A site built from helices and loops, with greasy side chains lying among charged and polar ones, poses a chemical problem: a binder must repay the cost of stripping water from every group it covers. The site here belonged to a terminase large subunit domain-containing protein from Pseudomonadota, and the binder was a 71-residue miniprotein. All structures and effects on binding came from computation, not experiment.

Target sequence: MLAANRVGKTVAGAFETANHALGEYPDFWPGHRFDGPVRIWAAGERAETVRDILQAELLGPPGSFGTGMLPKKSIVRVTARRGIPDAIQDIYVKRKDGGQSVIQFKSFEAGIEAFMGTSQDFIWLDEEPPLDVYTECLMRTMTTRGLVLCTFTPLLGLSDVVKHFMPGGQIPADQEPILDALLAA

Starting binder, the initial lead: MTKLELYSEAMKKAYKKLEKKGITEYTLEEMLEEGDYVYLTFRTPKGKVTHRFLYDSKKNKIYGFAPIEIK

A model of the two together, with the target as the first chain:
Amino acid sequence: MLAANRVGKTVAGAFETANHALGEYPDFWPGHRFDGPVRIWAAGERAETVRDILQAELLGPPGSFGTGMLPKKSIVRVTARRGIPDAIQDIYVKRKDGGQSVIQFKSFEAGIEAFMGTSQDFIWLDEEPPLDVYTECLMRTMTTRGLVLCTFTPLLGLSDVVKHFMPGGQIPADQEPILDALLAA
Amino acid sequence: MTKLELYSEAMKKAYKKLEKKGITEYTLEEMLEEGDYVYLTFRTPKGKVTHRFLYDSKKNKIYGFAPIEIK
Repeated sequence: MLAANRVGKTVAGAFETANHALGEYPDFWPGHRFDGPVRIWAAGERAETVRDILQAELLGPPGSFGTGMLPKKSIVRVTARRGIPDAIQDIYVKRKDGGQSVIQFKSFEAGIEAFMGTSQDFIWLDEEPPLDVYTECLMRTMTTRGLVLCTFTPLLGLSDVVKHFMPGGQIPADQEPILDALLAA
Repeated sequence: MTKLELYSEAMKKAYKKLEKKGITEYTLEEMLEEGDYVYLTFRTPKGKVTHRFLYDSKKNKIYGFAPIEIK
């Protein structure tokens, strides 16, 4: 059951990620809707696990890309991640409303510097990150008023509340003390 | 039916069921396929509820069942 629960959370994360990348929100979509192409990180602990779980849910297995959550017609191109067989670095996704979103896979084992740089609209964390990585992800989405989605059960005391930051890009009041504590660390 | 279309149809049906029960606050927590079944688990203020659907590939349609559990 625990393995099934983890898989179910990952599938839900891939579903949300795909909707944001595509801009094809179903009419019933209750959450935030991005108005144009988005920059997305999808991340977990190790690059091989990211390939085998997150990449597979979005693209399908190697040789069968287009059988995952992203429809085949929406996948403009992919780029390889060097040094890891069959691993993808970027997915370029055609938006229904025009333009292209980009999904970049990240791993926490690469270290904090891999998460510094450009701002992101949406960040999907499928495993609990180190605190410094999590803090950086919050910073990367604050300037875009973006979202961080967590599909893991926190062991570090981070709450499920982090799953759905902020329509409109504001941190909810009940998250400010957590953010302050993280930044002080 | 693509995987995205399958889950979107299941979500549409699940949302209608939640609305009929007057549940207005909920978060999708898990999605799972097992055989021809699709399971959607929502967190609500009163606990988790799982909606089960059967995918009929011959008719390219899904059918809903009563929710499995509320915690």

## Mutant 1: K12E

The binder's K12, in its first helix, lay against the target's loop residue F28. What K12E did to predicted binding was leave it about as it was. Glutamate still touched F28, suggesting that this contact used the side chain's carbon stem more than its charge. The mutation was not kept.

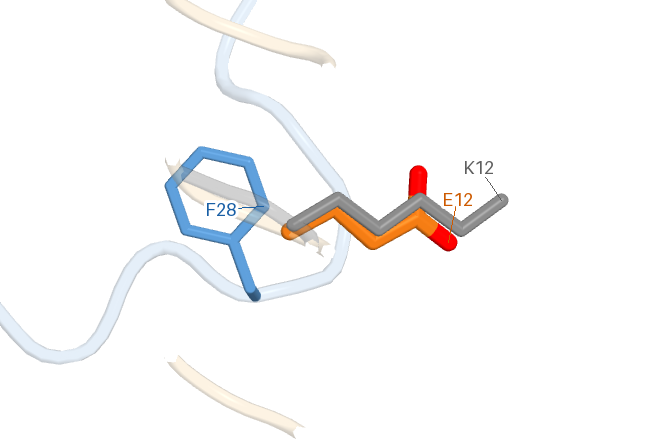
K12E beside target F28, with the old side chain gray, the new one orange and target residues blue. Here and below, any dashes link polar atoms that lie close in one sampled model; the description keeps to bonds found in a majority of the models.

## Mutant 2: Y7E and K12R

The binder's Y7, in the same helix, rested on target V11, F15 and M69, while K12 touched target F28. Relative to the current lead, the predicted affinity of this pair was sharply lowered. No reliable binding geometry emerged. Putting a carboxylate on a hydrophobic patch was a plausible cause, but neither mutation was tested alone.

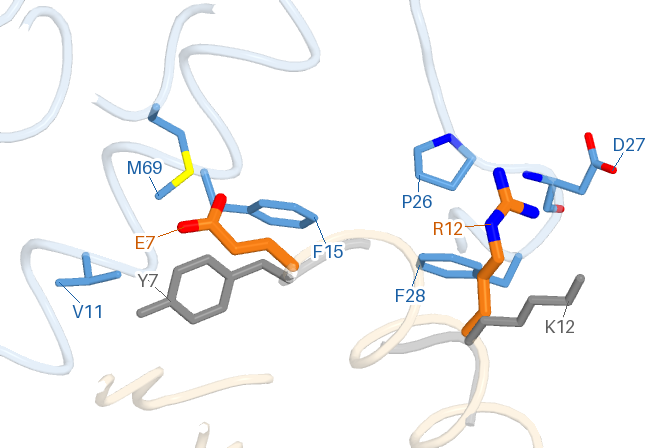
Y7E and K12R laid onto the earlier pose, with target V11, F15, F28 and M69.

## Mutant 3: L4F

Near the start of that helix, the binder's L4 touched target F15, M69 and P71. After L4F, the binder was predicted to bind more tightly, and it became the current lead.

The pose shifted. Phenylalanine kept target F15 and P71, left M69, and reached A18, N19, L22 and E24. Binder M11 moved from target F28 to P26, while binder Y15 gained target P26 and binder K12 gained target D27. The broad ring probably filled this largely nonpolar hollow more completely than leucine had.

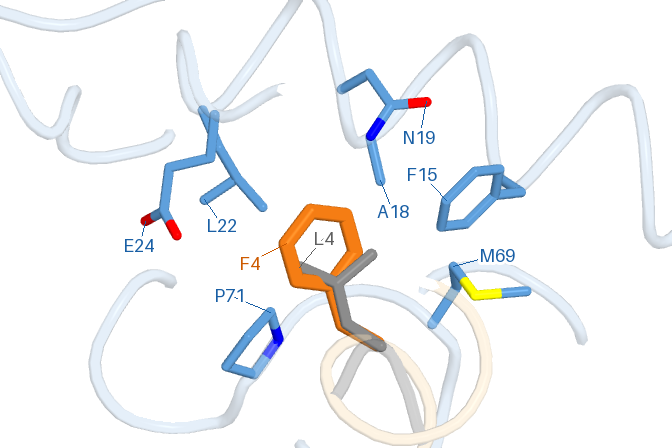
L4F among target F15, A18, N19, L22, E24, M69 and P71.

## Mutant 4: T27S

The binder's T27, in its first strand, leaned on target V162. What T27S did to computed binding was leave it essentially unchanged. Serine, lacking threonine's methyl group, made no lasting contact, so the contact with V162 seemed to matter little. The current lead stood.

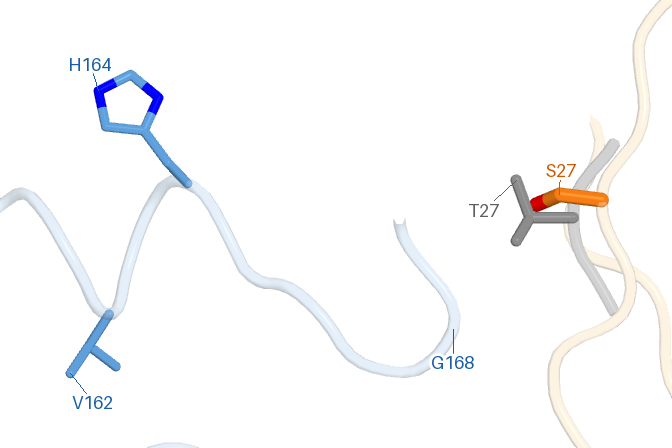
T27S near target V162, H164 and G168.

## Mutant 5: M31T

Further along that strand, the binder's M31 formed a backbone-to-backbone hydrogen bond with target G8 and nestled against V11, A12 and F15 of the same target helix. With M31T, modelled affinity fell far below that of the current lead.

Threonine touched only target V11. The backbone bond disappeared, as did a salt bridge from binder E30 to target K9. A short, branched, partly polar side chain probably could not cover the surface that flexible methionine had reached.

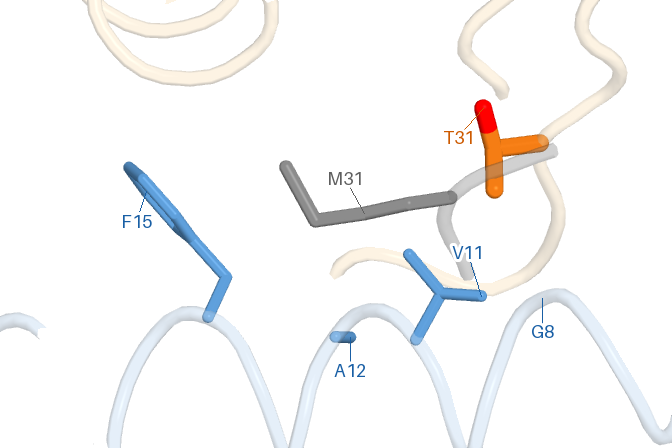
M31T with target G8, V11, A12 and F15.

## Mutant 6: F4R and E30Y

The binder's F4 occupied the hollow around target F15, L22 and P71. Its E30, in the first strand, touched target N5 and G8 and paired with K9. After F4R and E30Y, the binder was expected to bind far more loosely. It could not be placed on the target with confidence. Burying arginine's charge would be costly, although the paired mutations left the blame uncertain.

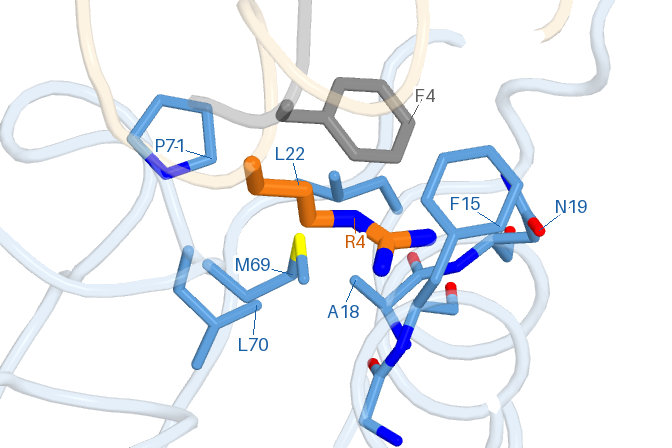
F4R laid onto the earlier pose, with target F15, A18, N19, L22 and P71.

## Mutant 7: K3R and R43Y

The binder's K3, in the first helix, lay on target G68 and M69. Its R43, in the second strand, only grazed target S159, D160, D174 and Q175. What K3R and R43Y did to predicted binding was leave it roughly level, and neither was kept.

R3 formed a salt bridge with target E57, while Y43 found no steady partner. Binder E30 lost its bridge to target K9, and binder L32 left target V7. Gains and losses may have cancelled, or each may have been small.

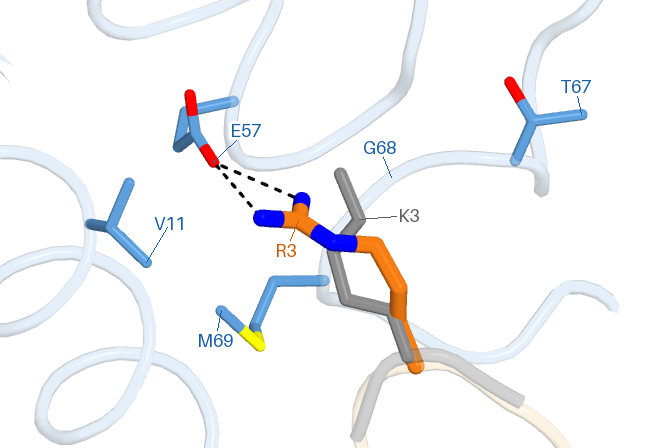
K3R near target E57, G68 and M69.

## Mutant 8: E30M and K48E

The binder's E30 met target N5, G8 and K9, whereas K48, in the third strand, just brushed target D160. Against the current lead, this mutant's computed affinity was lowered.

The pose moved, M30 retained only target G8, and E48 made no stable contact. Binder L32 came away from target A4, V7 and G8. Loosened strand packing may have explained the decline, but it could not be assigned to either mutation.

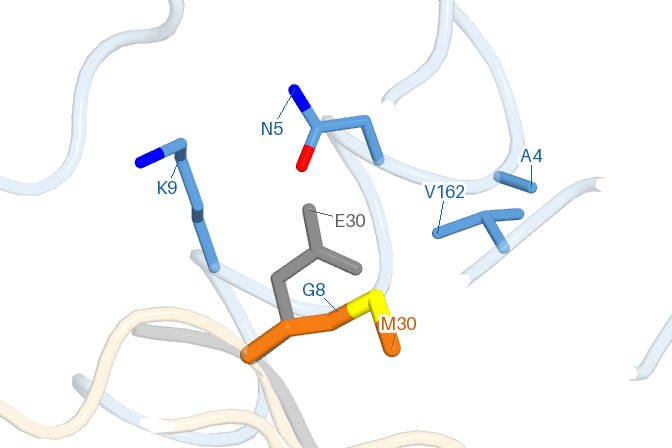
E30M with target A4, N5, G8 and K9, the old binder laid onto the new pose.

## Mutant 9: F4Q

The binder's F4 spanned target F15, A18, N19, L22, E24 and P71. After F4Q, the binder was predicted to hold on much more loosely. Glutamine hydrogen-bonded to target N19 but otherwise touched only L22. Binder Y15 also lost target P26, and binder L32 lost target A4. The hydrogen bond apparently could not repay the loss of the ring's packing.

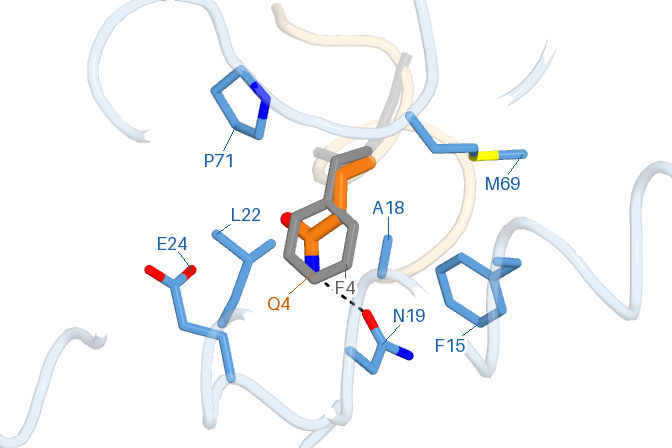
F4Q among target F15, A18, N19, L22, E24 and P71.

## Mutant 10: K3E and S8E

In the binder's first helix, K3 touched target G68 and M69, and S8 sat against target F15. What K3E and S8E did to modelled binding was weaken it severely. No dependable pose was found. E8 may have forced a larger, charged group against F15, or E3 may have been repelled by target E57; this mutant could not separate those explanations.

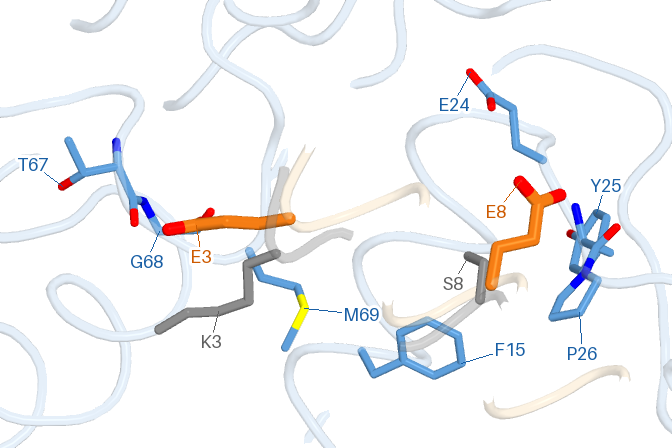
K3E and S8E laid onto the earlier pose, with target F15, G68 and M69.

## Mutant 11: R43Q

The binder's R43 had only glancing contact with target D160 and its neighbours. With R43Q, predicted affinity was neither clearly raised nor lowered, and the current lead remained.

Glutamine made no steady contact. Binder L32 traded target A4 for A3, binder T50 reached target L2, and binder E30 again lost target K9. Together with mutant 7, this suggested that neither R43 nor the bridge to K9 was essential.

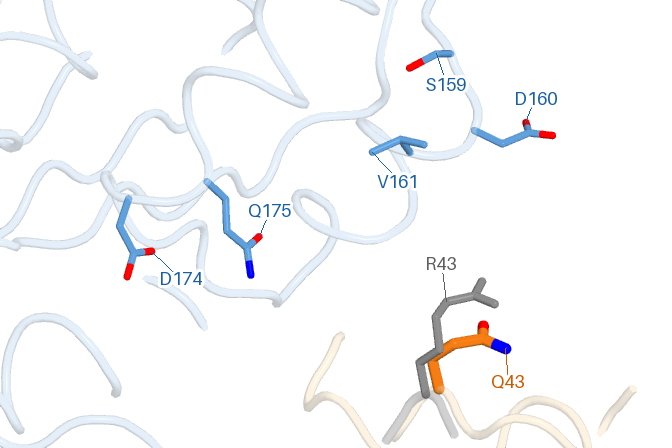
R43Q near target S159, D160, D174 and Q175.

## Mutant 12: M11I

Midway along the first helix, the binder's M11 lay across target F15 and P26. After M11I, the binder was expected to bind more loosely.

Isoleucine touched the same residues. Binder Y26 gained a hydrogen bond to the backbone of target F28, while binder E30 and L32 lost target N5 and A4, respectively. These contacts did not clearly explain the result, though a stiffer, branched side chain may have fitted less well.

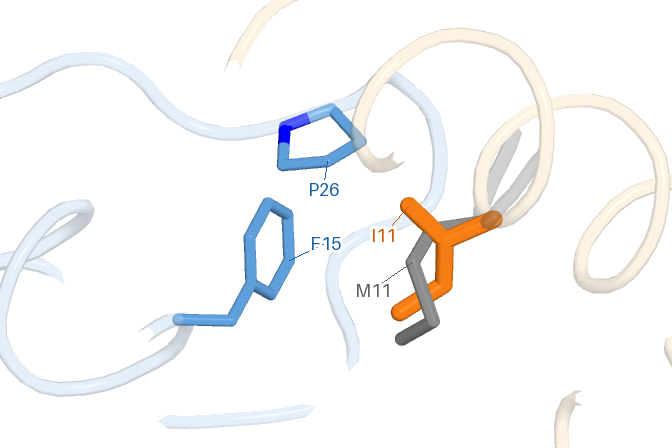
M11I against target F15 and P26.

## Mutant 13: E30Y and M31T

Together, the binder's E30 and M31 gripped the target from N5 to F15, including the backbone bond to G8. What E30Y and M31T did to computed binding was weaken it.

In a shifted pose, Y30 touched only target G8. T31 kept the backbone bond and added another hydrogen bond to that glycine's backbone, but lost methionine's packing. Binder K3 paired with target E57, while binder M11 left target P26 and binder L32 left target A4 and V7. As in mutant 5, missing hydrophobic contact was a likely cost, although E30Y also could have affected the result.

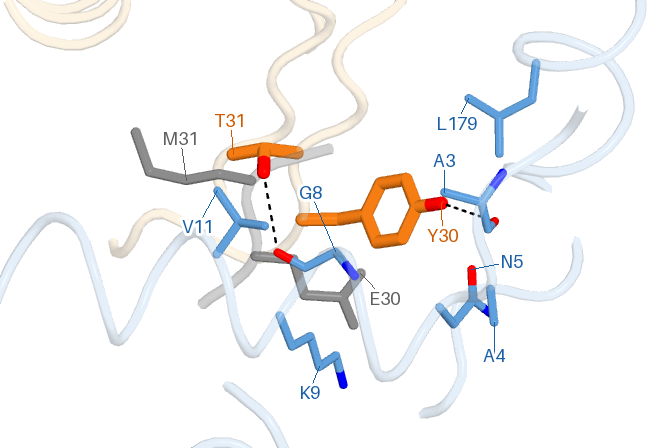
E30Y and M31T with target N5, G8, K9 and V11, the old binder laid onto the new pose.

## Mutant 14: E19K and F65L

Neither the binder's E19, late in the first helix, nor its loop residue F65 had steady contact with the target. Relative to the current lead, E19K and F65L raised predicted affinity, and both were carried forward.

K19 settled against target F28, L65 still made no lasting contact, and binder L32 lost target A4. Lysine's long stem may have helped by covering the aromatic ring, but an indirect contribution from F65L could not be excluded.

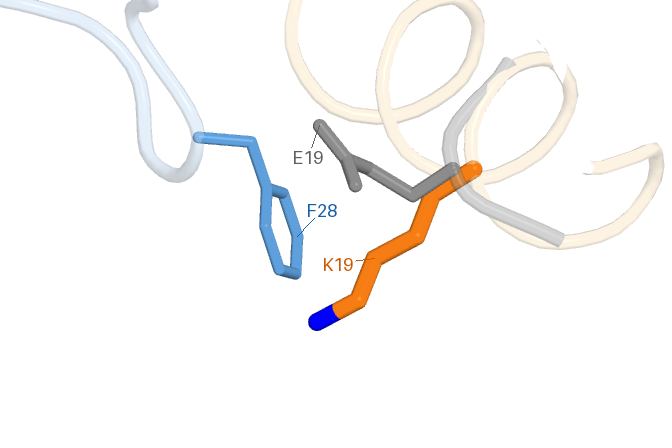
E19K beside target F28.

## Mutant 15: F4N

The binder's F4 still filled the hollow bordered by target F15, N19, L22 and P71. After F4N, the binder was predicted to bind far more loosely than the current lead.

Asparagine hydrogen-bonded to target N19 and the backbone of M69, but the ring's packing was gone. Binder K19 also lost target F28, and binder L32 lost target V7 and G8. As with glutamine, polar bonds seemed a poor substitute for nonpolar bulk.

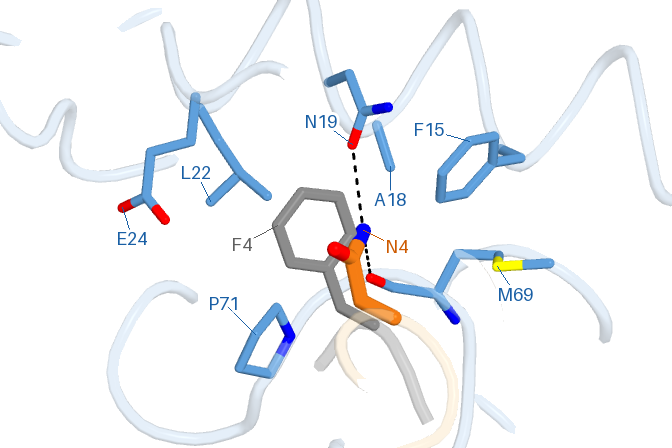
F4N among target F15, N19, L22, M69 and P71.

## What the predictions favored

The best design was mutant 14, carrying L4F, E19K and F65L. Its modelled interface was confident, and its predicted binding was far stronger than that of the starting binder.

Final sequence: MTKFELYSEAMKKAYKKLKKKGITEYTLEEMLEEGDYVYLTFRTPKGKVTHRFLYDSKKNKIYGLAPIEIK

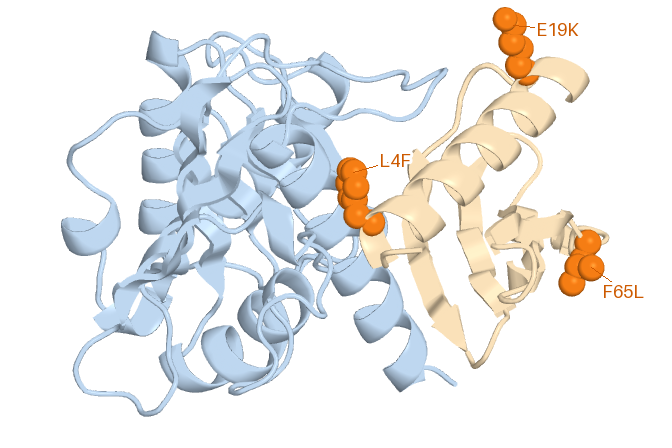
The final complex, with the target pale blue, the binder pale orange and side chains differing from the start as orange spheres.

The predictions favored hydrophobic cover around target F15. Binder position 4 did best with an aromatic ring, and positions 11 and 31 preferred methionine to the branched replacements tried, with M31 also bonding through its backbone to target G8. Binder Y7 and the small S8 completed this patch, while binder Y15 and K19 covered the target's loop around F28, though none of these was tested alone.

Binder positions 12, 27 and 43 tolerated the single substitutions tried, and salt bridges appeared secondary. The predictions argued against polar side chains at binder position 4, against trading nonpolar packing for hydrogen bonds and, more tentatively, against placing charges on the surface around target F15.